The binder covered a mostly helical surface of a carrier domain-containing protein from Candidatus Rokubacteria bacterium, where a patch of nonpolar side chains lay among acidic ones. Every structure and binding effect described here was predicted by computation, and none was measured.

Target sequence: MVPKPTEIGEALERFLRSAFSIREGDSGFDRDAQLYDSGFVDSAGVVELIDFLESTFDVGLQDDDVFSDEFTTINGISAIVHQRLATRVSPDEATGTDAARVAPPDR

Starting binder, an 80-residue minibinder: SEVDRIRRRFQRAVREMRRRIRDPEDRAIQFIRILENARDELRRRFGRRGNRAADRLISLIERLLEMAERDLDIIRRRQQ

The nonpolar patch included target residues A44, V46, V47, I50, V66 and F67, with S43 at one edge and D42, E48, D51, E54 and D63 around it. Three binder helices faced this surface. Each variant was made from, and compared with, the template, meaning the best design up to that point.

## Positions 31 and 60

Given F to Y at position 31 and L to I at position 60, the variant was expected to bind less well than the template. In helix 2, Y31 kept its contacts with target S43, A44 and V47 and added a hydrogen bond to the S43 backbone. In helix 3, however, I60 met only target D63, whereas leucine had reached I50, V66 and F67. That lost nonpolar contact was a plausible cause, though neither change was tested alone.

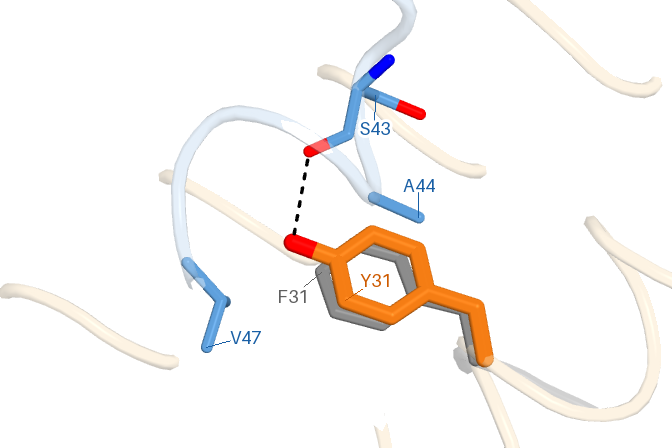
F to Y at position 31 beside target S43, A44 and V47, with the old side chain gray, the new one orange and target residues blue. Each close-up shows one of several predicted models, with close polar atoms joined by dashes; the text counts only contacts that most of the models share.

## Position 11

After Q to T at position 11, the binder was predicted to bind more tightly. The smaller side chain lay against target V47 and D51, as glutamine had, while binder L64 lost touch with V47. These contacts did not explain the gain. T11 entered the template.

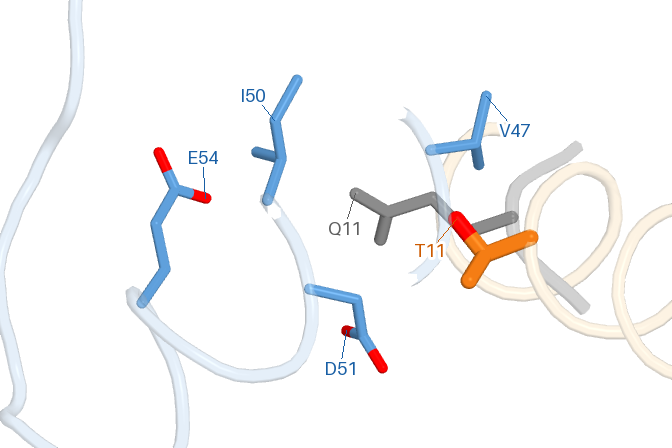
Q to T at position 11, with target V47, I50, D51 and E54.

## Positions 7 and 56

The computed effect of R to V at position 7 and R to F at position 56 was a large drop in binding. Valine could not replace the salt bridge from helix 1 to target E54, while F56 traded a faint contact with target D63 for packing against Q62. Removing two positive charges probably suited this acidic surface poorly.

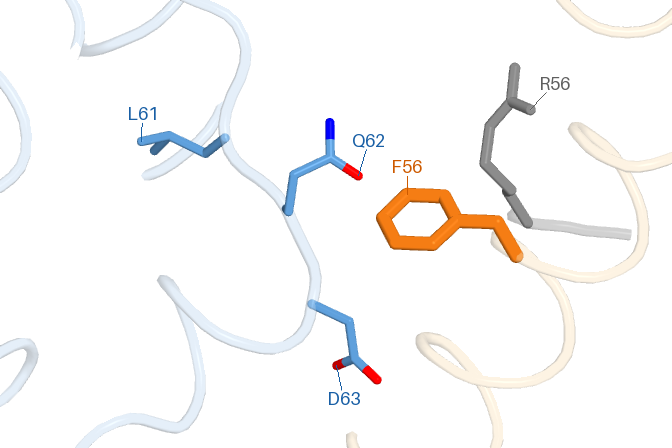
R to F at position 56, with target L61, Q62 and D63.

## Positions 7 and 38

With R to K at position 7 and A to T at position 38, affinity was estimated to exceed that of the template. Lysine preserved the salt bridge to target E54, and position 38 made no lasting contact before or after. Binder R15 gained a salt bridge to target E48, which may have helped. Both changes were carried forward, their separate contributions unknown.

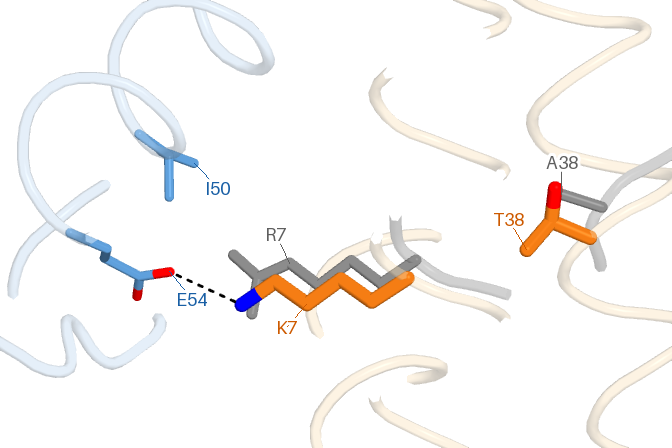
R to K at position 7 and A to T at position 38, with target I50 and E54.

## Positions 7 and 31

Given K to R at position 7 and F to Q at position 31, the variant was expected to fall short of the template. The bridge to target E54 survived. Q31 formed hydrogen bonds with target S43 but no longer reached V47, and binder D71 lost its bond to the S43 side chain. Polar bonds may have been a poor substitute for a ring covering V47, although the return to arginine could also have contributed.

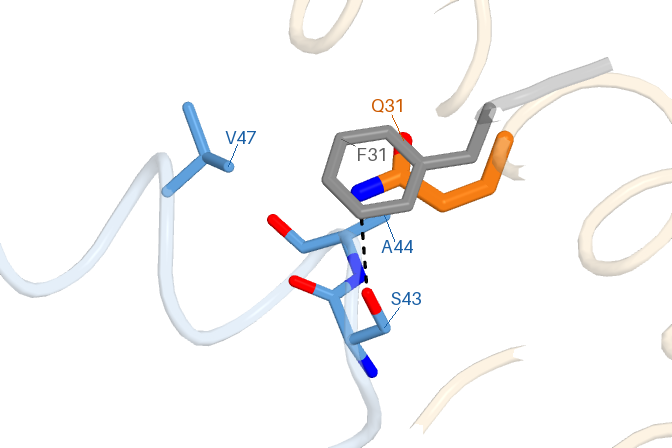
F to Q at position 31, with target S43, A44 and V47.

## Position 56

After R to N at position 56, the binder was predicted to bind as before, and the template was kept. Both side chains only grazed target D63. Charge here thus seemed dispensable, suggesting that the earlier large drop arose from V7 or from the phenylalanine itself.

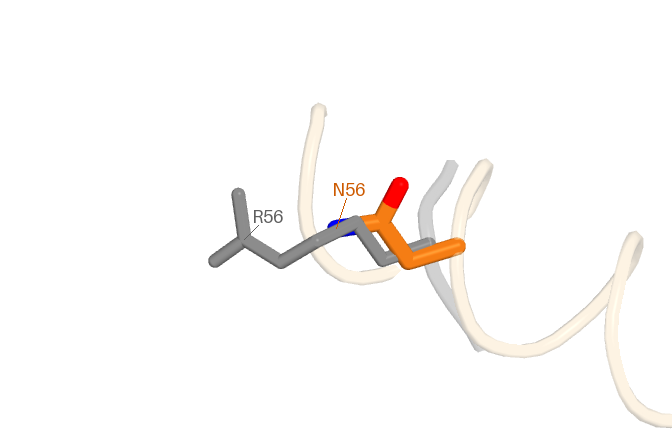
N in place of R at position 56, with no target residue near enough to draw.

## Positions 11 and 71

Changing T to A at position 11 and D to T at position 71 sharply reduced modelled binding. A11 still met target D51 but not V47. In helix 3, T71 scarcely reached target S43, whose backbone and side chain had both bonded to aspartate. Binder R15 also lost its bridge to target E48, and a new one from binder R27 to target D42 apparently did not compensate.

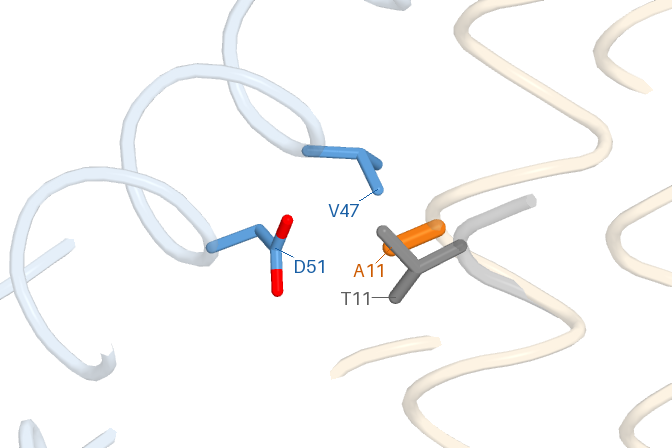
T to A at position 11, with target V47 and D51.

## Position 63

For R to Q at position 63, estimated affinity was close to that of the template, which stayed unchanged. Glutamine rested against target F67, as arginine had, and added a hydrogen bond to target D63. A long polar side chain seemed sufficient here, even without charge.

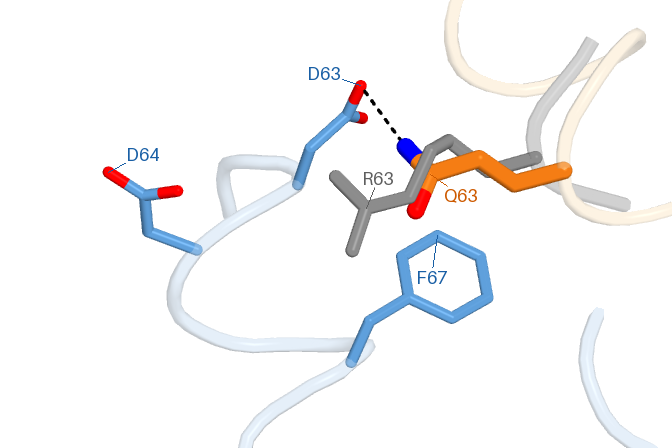
R to Q at position 63, with target D63, D64 and F67.

## Positions 14 and 31

Given V to A at position 14 and F to Y at position 31, the variant was expected to bind more weakly than the template. Alanine gave up the contacts of valine with target A44 and V47, probably leaving a gap under helix 1, and several binder arginines gained or lost salt bridges. Y31 again bonded to the target S43 backbone, but as it appeared in both weaker variants, a cost from tyrosine could not be excluded.

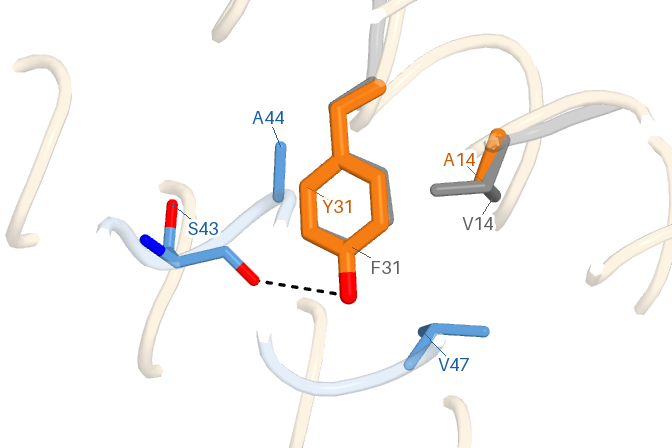
V to A at position 14 and F to Y at position 31, with target S43, A44 and V47.

## Positions 27 and 71

After R to Y at position 27 and D to Q at position 71, predicted binding was looser. Where arginine had only brushed target D42, Y27 formed a hydrogen bond with it and lay against D42 and A44. Q71 lost both bonds to target S43, suggesting that these mattered more than the added contacts in helix 2.

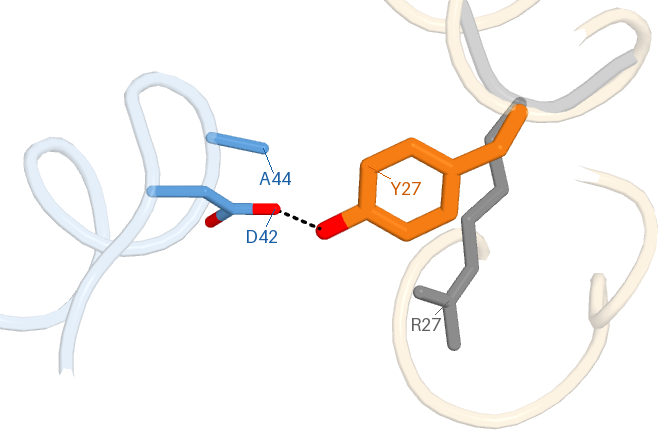
R to Y at position 27, with target D42 and A44 and the old binder overlaid on the new pose.

## Positions 14 and 63

The combination of V to W at position 14 and R to M at position 63 greatly reduced computed binding. No reliable pose emerged, so new contacts could not be assigned. Tryptophan was perhaps too bulky for the space valine filled against target A44 and V47, though the replacement of arginine beside target F67 could not be ruled out.

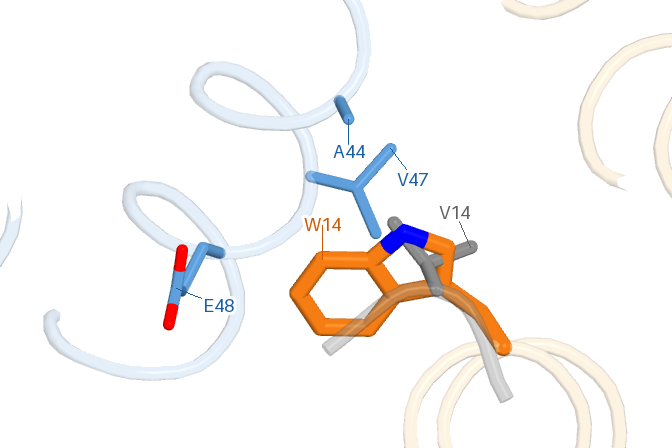
V to W at position 14, with target A44, V47 and E48.

## Positions 59 and 64

With S to P at position 59 and L to A at position 64, estimated affinity fell far below that of the template. P59 lost the hydrogen bond to target D63, and A64 lost the contacts with target V46 and F67. The pose shifted, and binder K7 and R15 lost their bridges to target E54 and E48. Proline may have distorted helix 3, while alanine probably left the nonpolar patch underfilled.

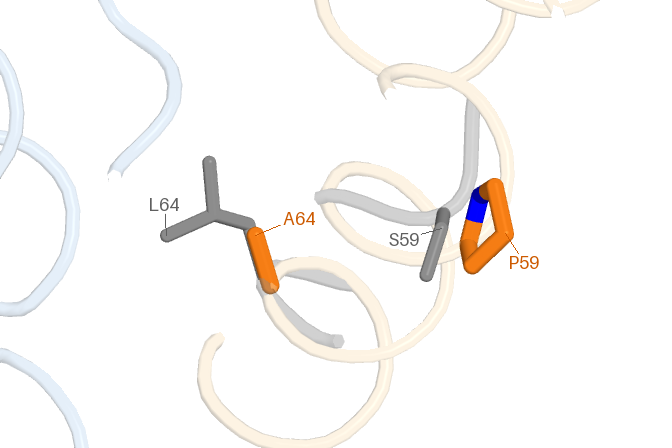
S to P at position 59 and L to A at position 64, with the old binder overlaid on the new pose and no target residue near enough to draw.

## Position 67

Given M to F at position 67, the variant was expected to equal the template. The ring touched target Y36 and V46 as well as S43, which methionine already met. The wider contact brought no evident benefit, and methionine was retained.

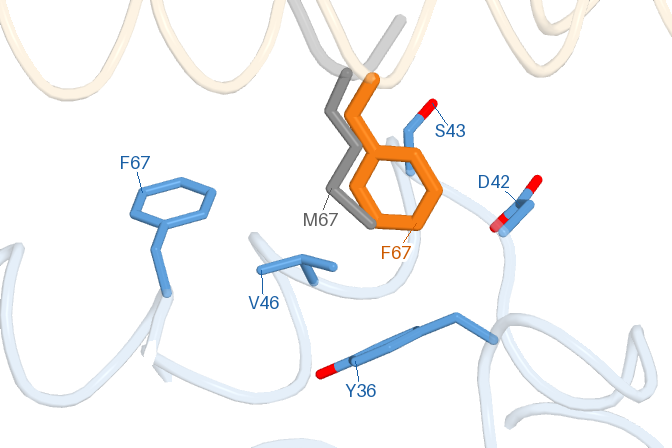
M to F at position 67, with target Y36, D42, S43, V46 and F67.

## Positions 17 and 63

After M to L at position 17 and R to V at position 63, the binder was predicted to hold the target more loosely. L17 lost a marginal contact with target A44. V63 still met target F67, but binder S59 lost its bond to target D63 and binder L60 left F67. Valine, short and less suited to helices, may have unsettled its neighbours.

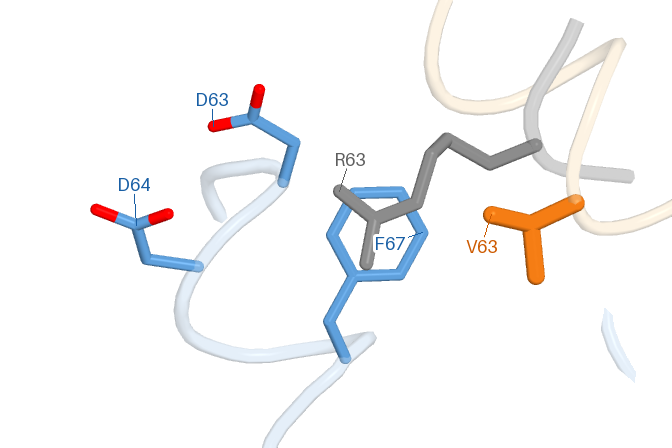
R to V at position 63, with target D63, D64 and F67.

## Positions 59 and 71

Changing S to R at position 59 and D to E at position 71 improved modelled binding. R59 turned a hydrogen bond with target D63 into a salt bridge. E71 kept both bonds to target S43, although it lay near the like charge of target D42, which gained a bridge to binder R27. Better charge pairing plausibly explained the gain, and both changes entered the template together.

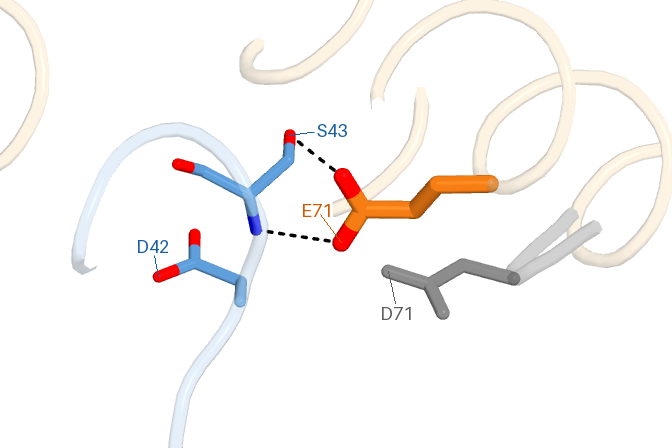
D to E at position 71, with target D42 and S43.

## Positions 8 and 64

With R to E at position 8 and L to M at position 64, estimated affinity resembled that of the template, and neither change was kept. Position 8 made no lasting contact in either form. M64 held target F67 and exchanged V46 for V47, while binder L60 left target I50. Methionine apparently had enough nonpolar bulk to stand in for leucine.

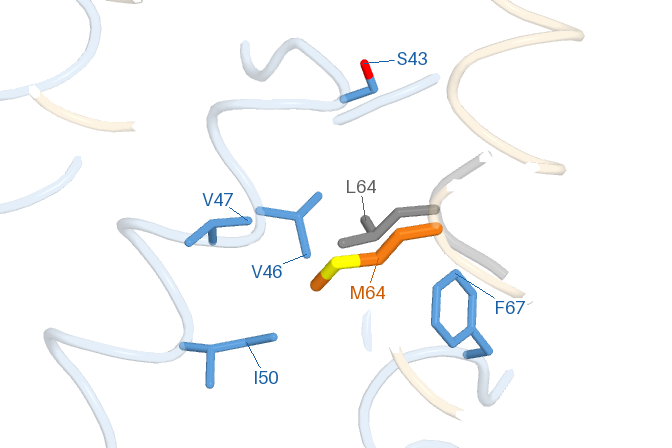
L to M at position 64, with target S43, V46, V47, I50 and F67.

## Position 4

Given D to W at position 4, the variant was expected to match the template. Neither side chain, near the start of helix 1, engaged the target consistently, and aspartate was retained.

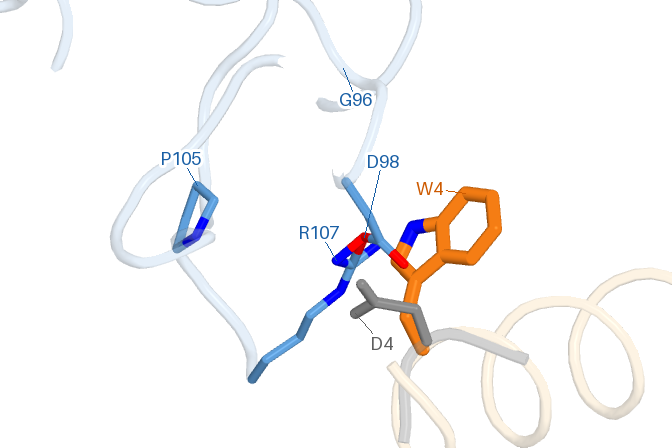
D to W at position 4, with target G96, D98, P105 and R107.

## The resulting interface

The best design carried K7, T11, T38, R59 and E71. It was predicted to bind far better than the starting binder, with a confidently modelled interface.

Its sequence: SEVDRIKRRFTRAVREMRRRIRDPEDRAIQFIRILENTRDELRRRFGRRGNRAADRLIRLIERLLEMAERELDIIRRRQQ

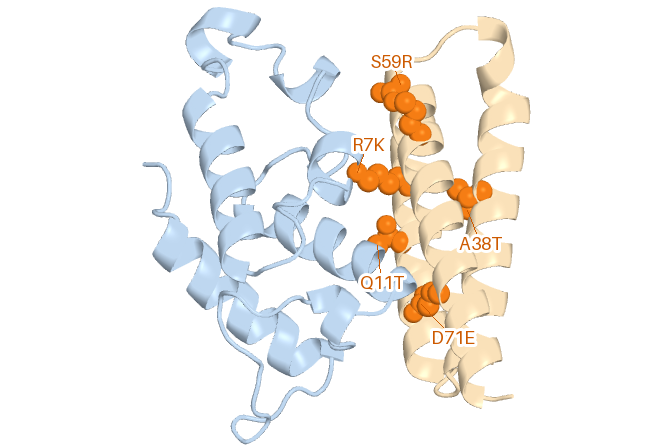
The whole final complex, with the target pale blue, the binder pale orange and side chains that differ from the start as orange spheres.

The predictions favored a closely fitted nonpolar centre. Binder F10, T11, V14 and F31 covered target V47, and L60, L64 and M67 covered the stretch formed by target V46, I50, V66 and F67. Positions 11 and 14 suited small branched side chains, position 31 phenylalanine and position 60 leucine, while position 64 accepted leucine or methionine and position 67 methionine or phenylalanine.

Around that centre, the predictions favored positive side chains facing the target's acids: binder K7 at E54, R15 at E48 and D51, R18 and R27 at D42, and R59 at D63. Position 71 was best served by a carboxylate bonded to target S43, and position 63 by a long polar side chain. The changes to avoid, inferred largely from paired substitutions, were alanine at positions 11, 14 or 64, great bulk at 14, proline in helix 3, and loss of the charge at 7 or the hydrogen bonds at 71.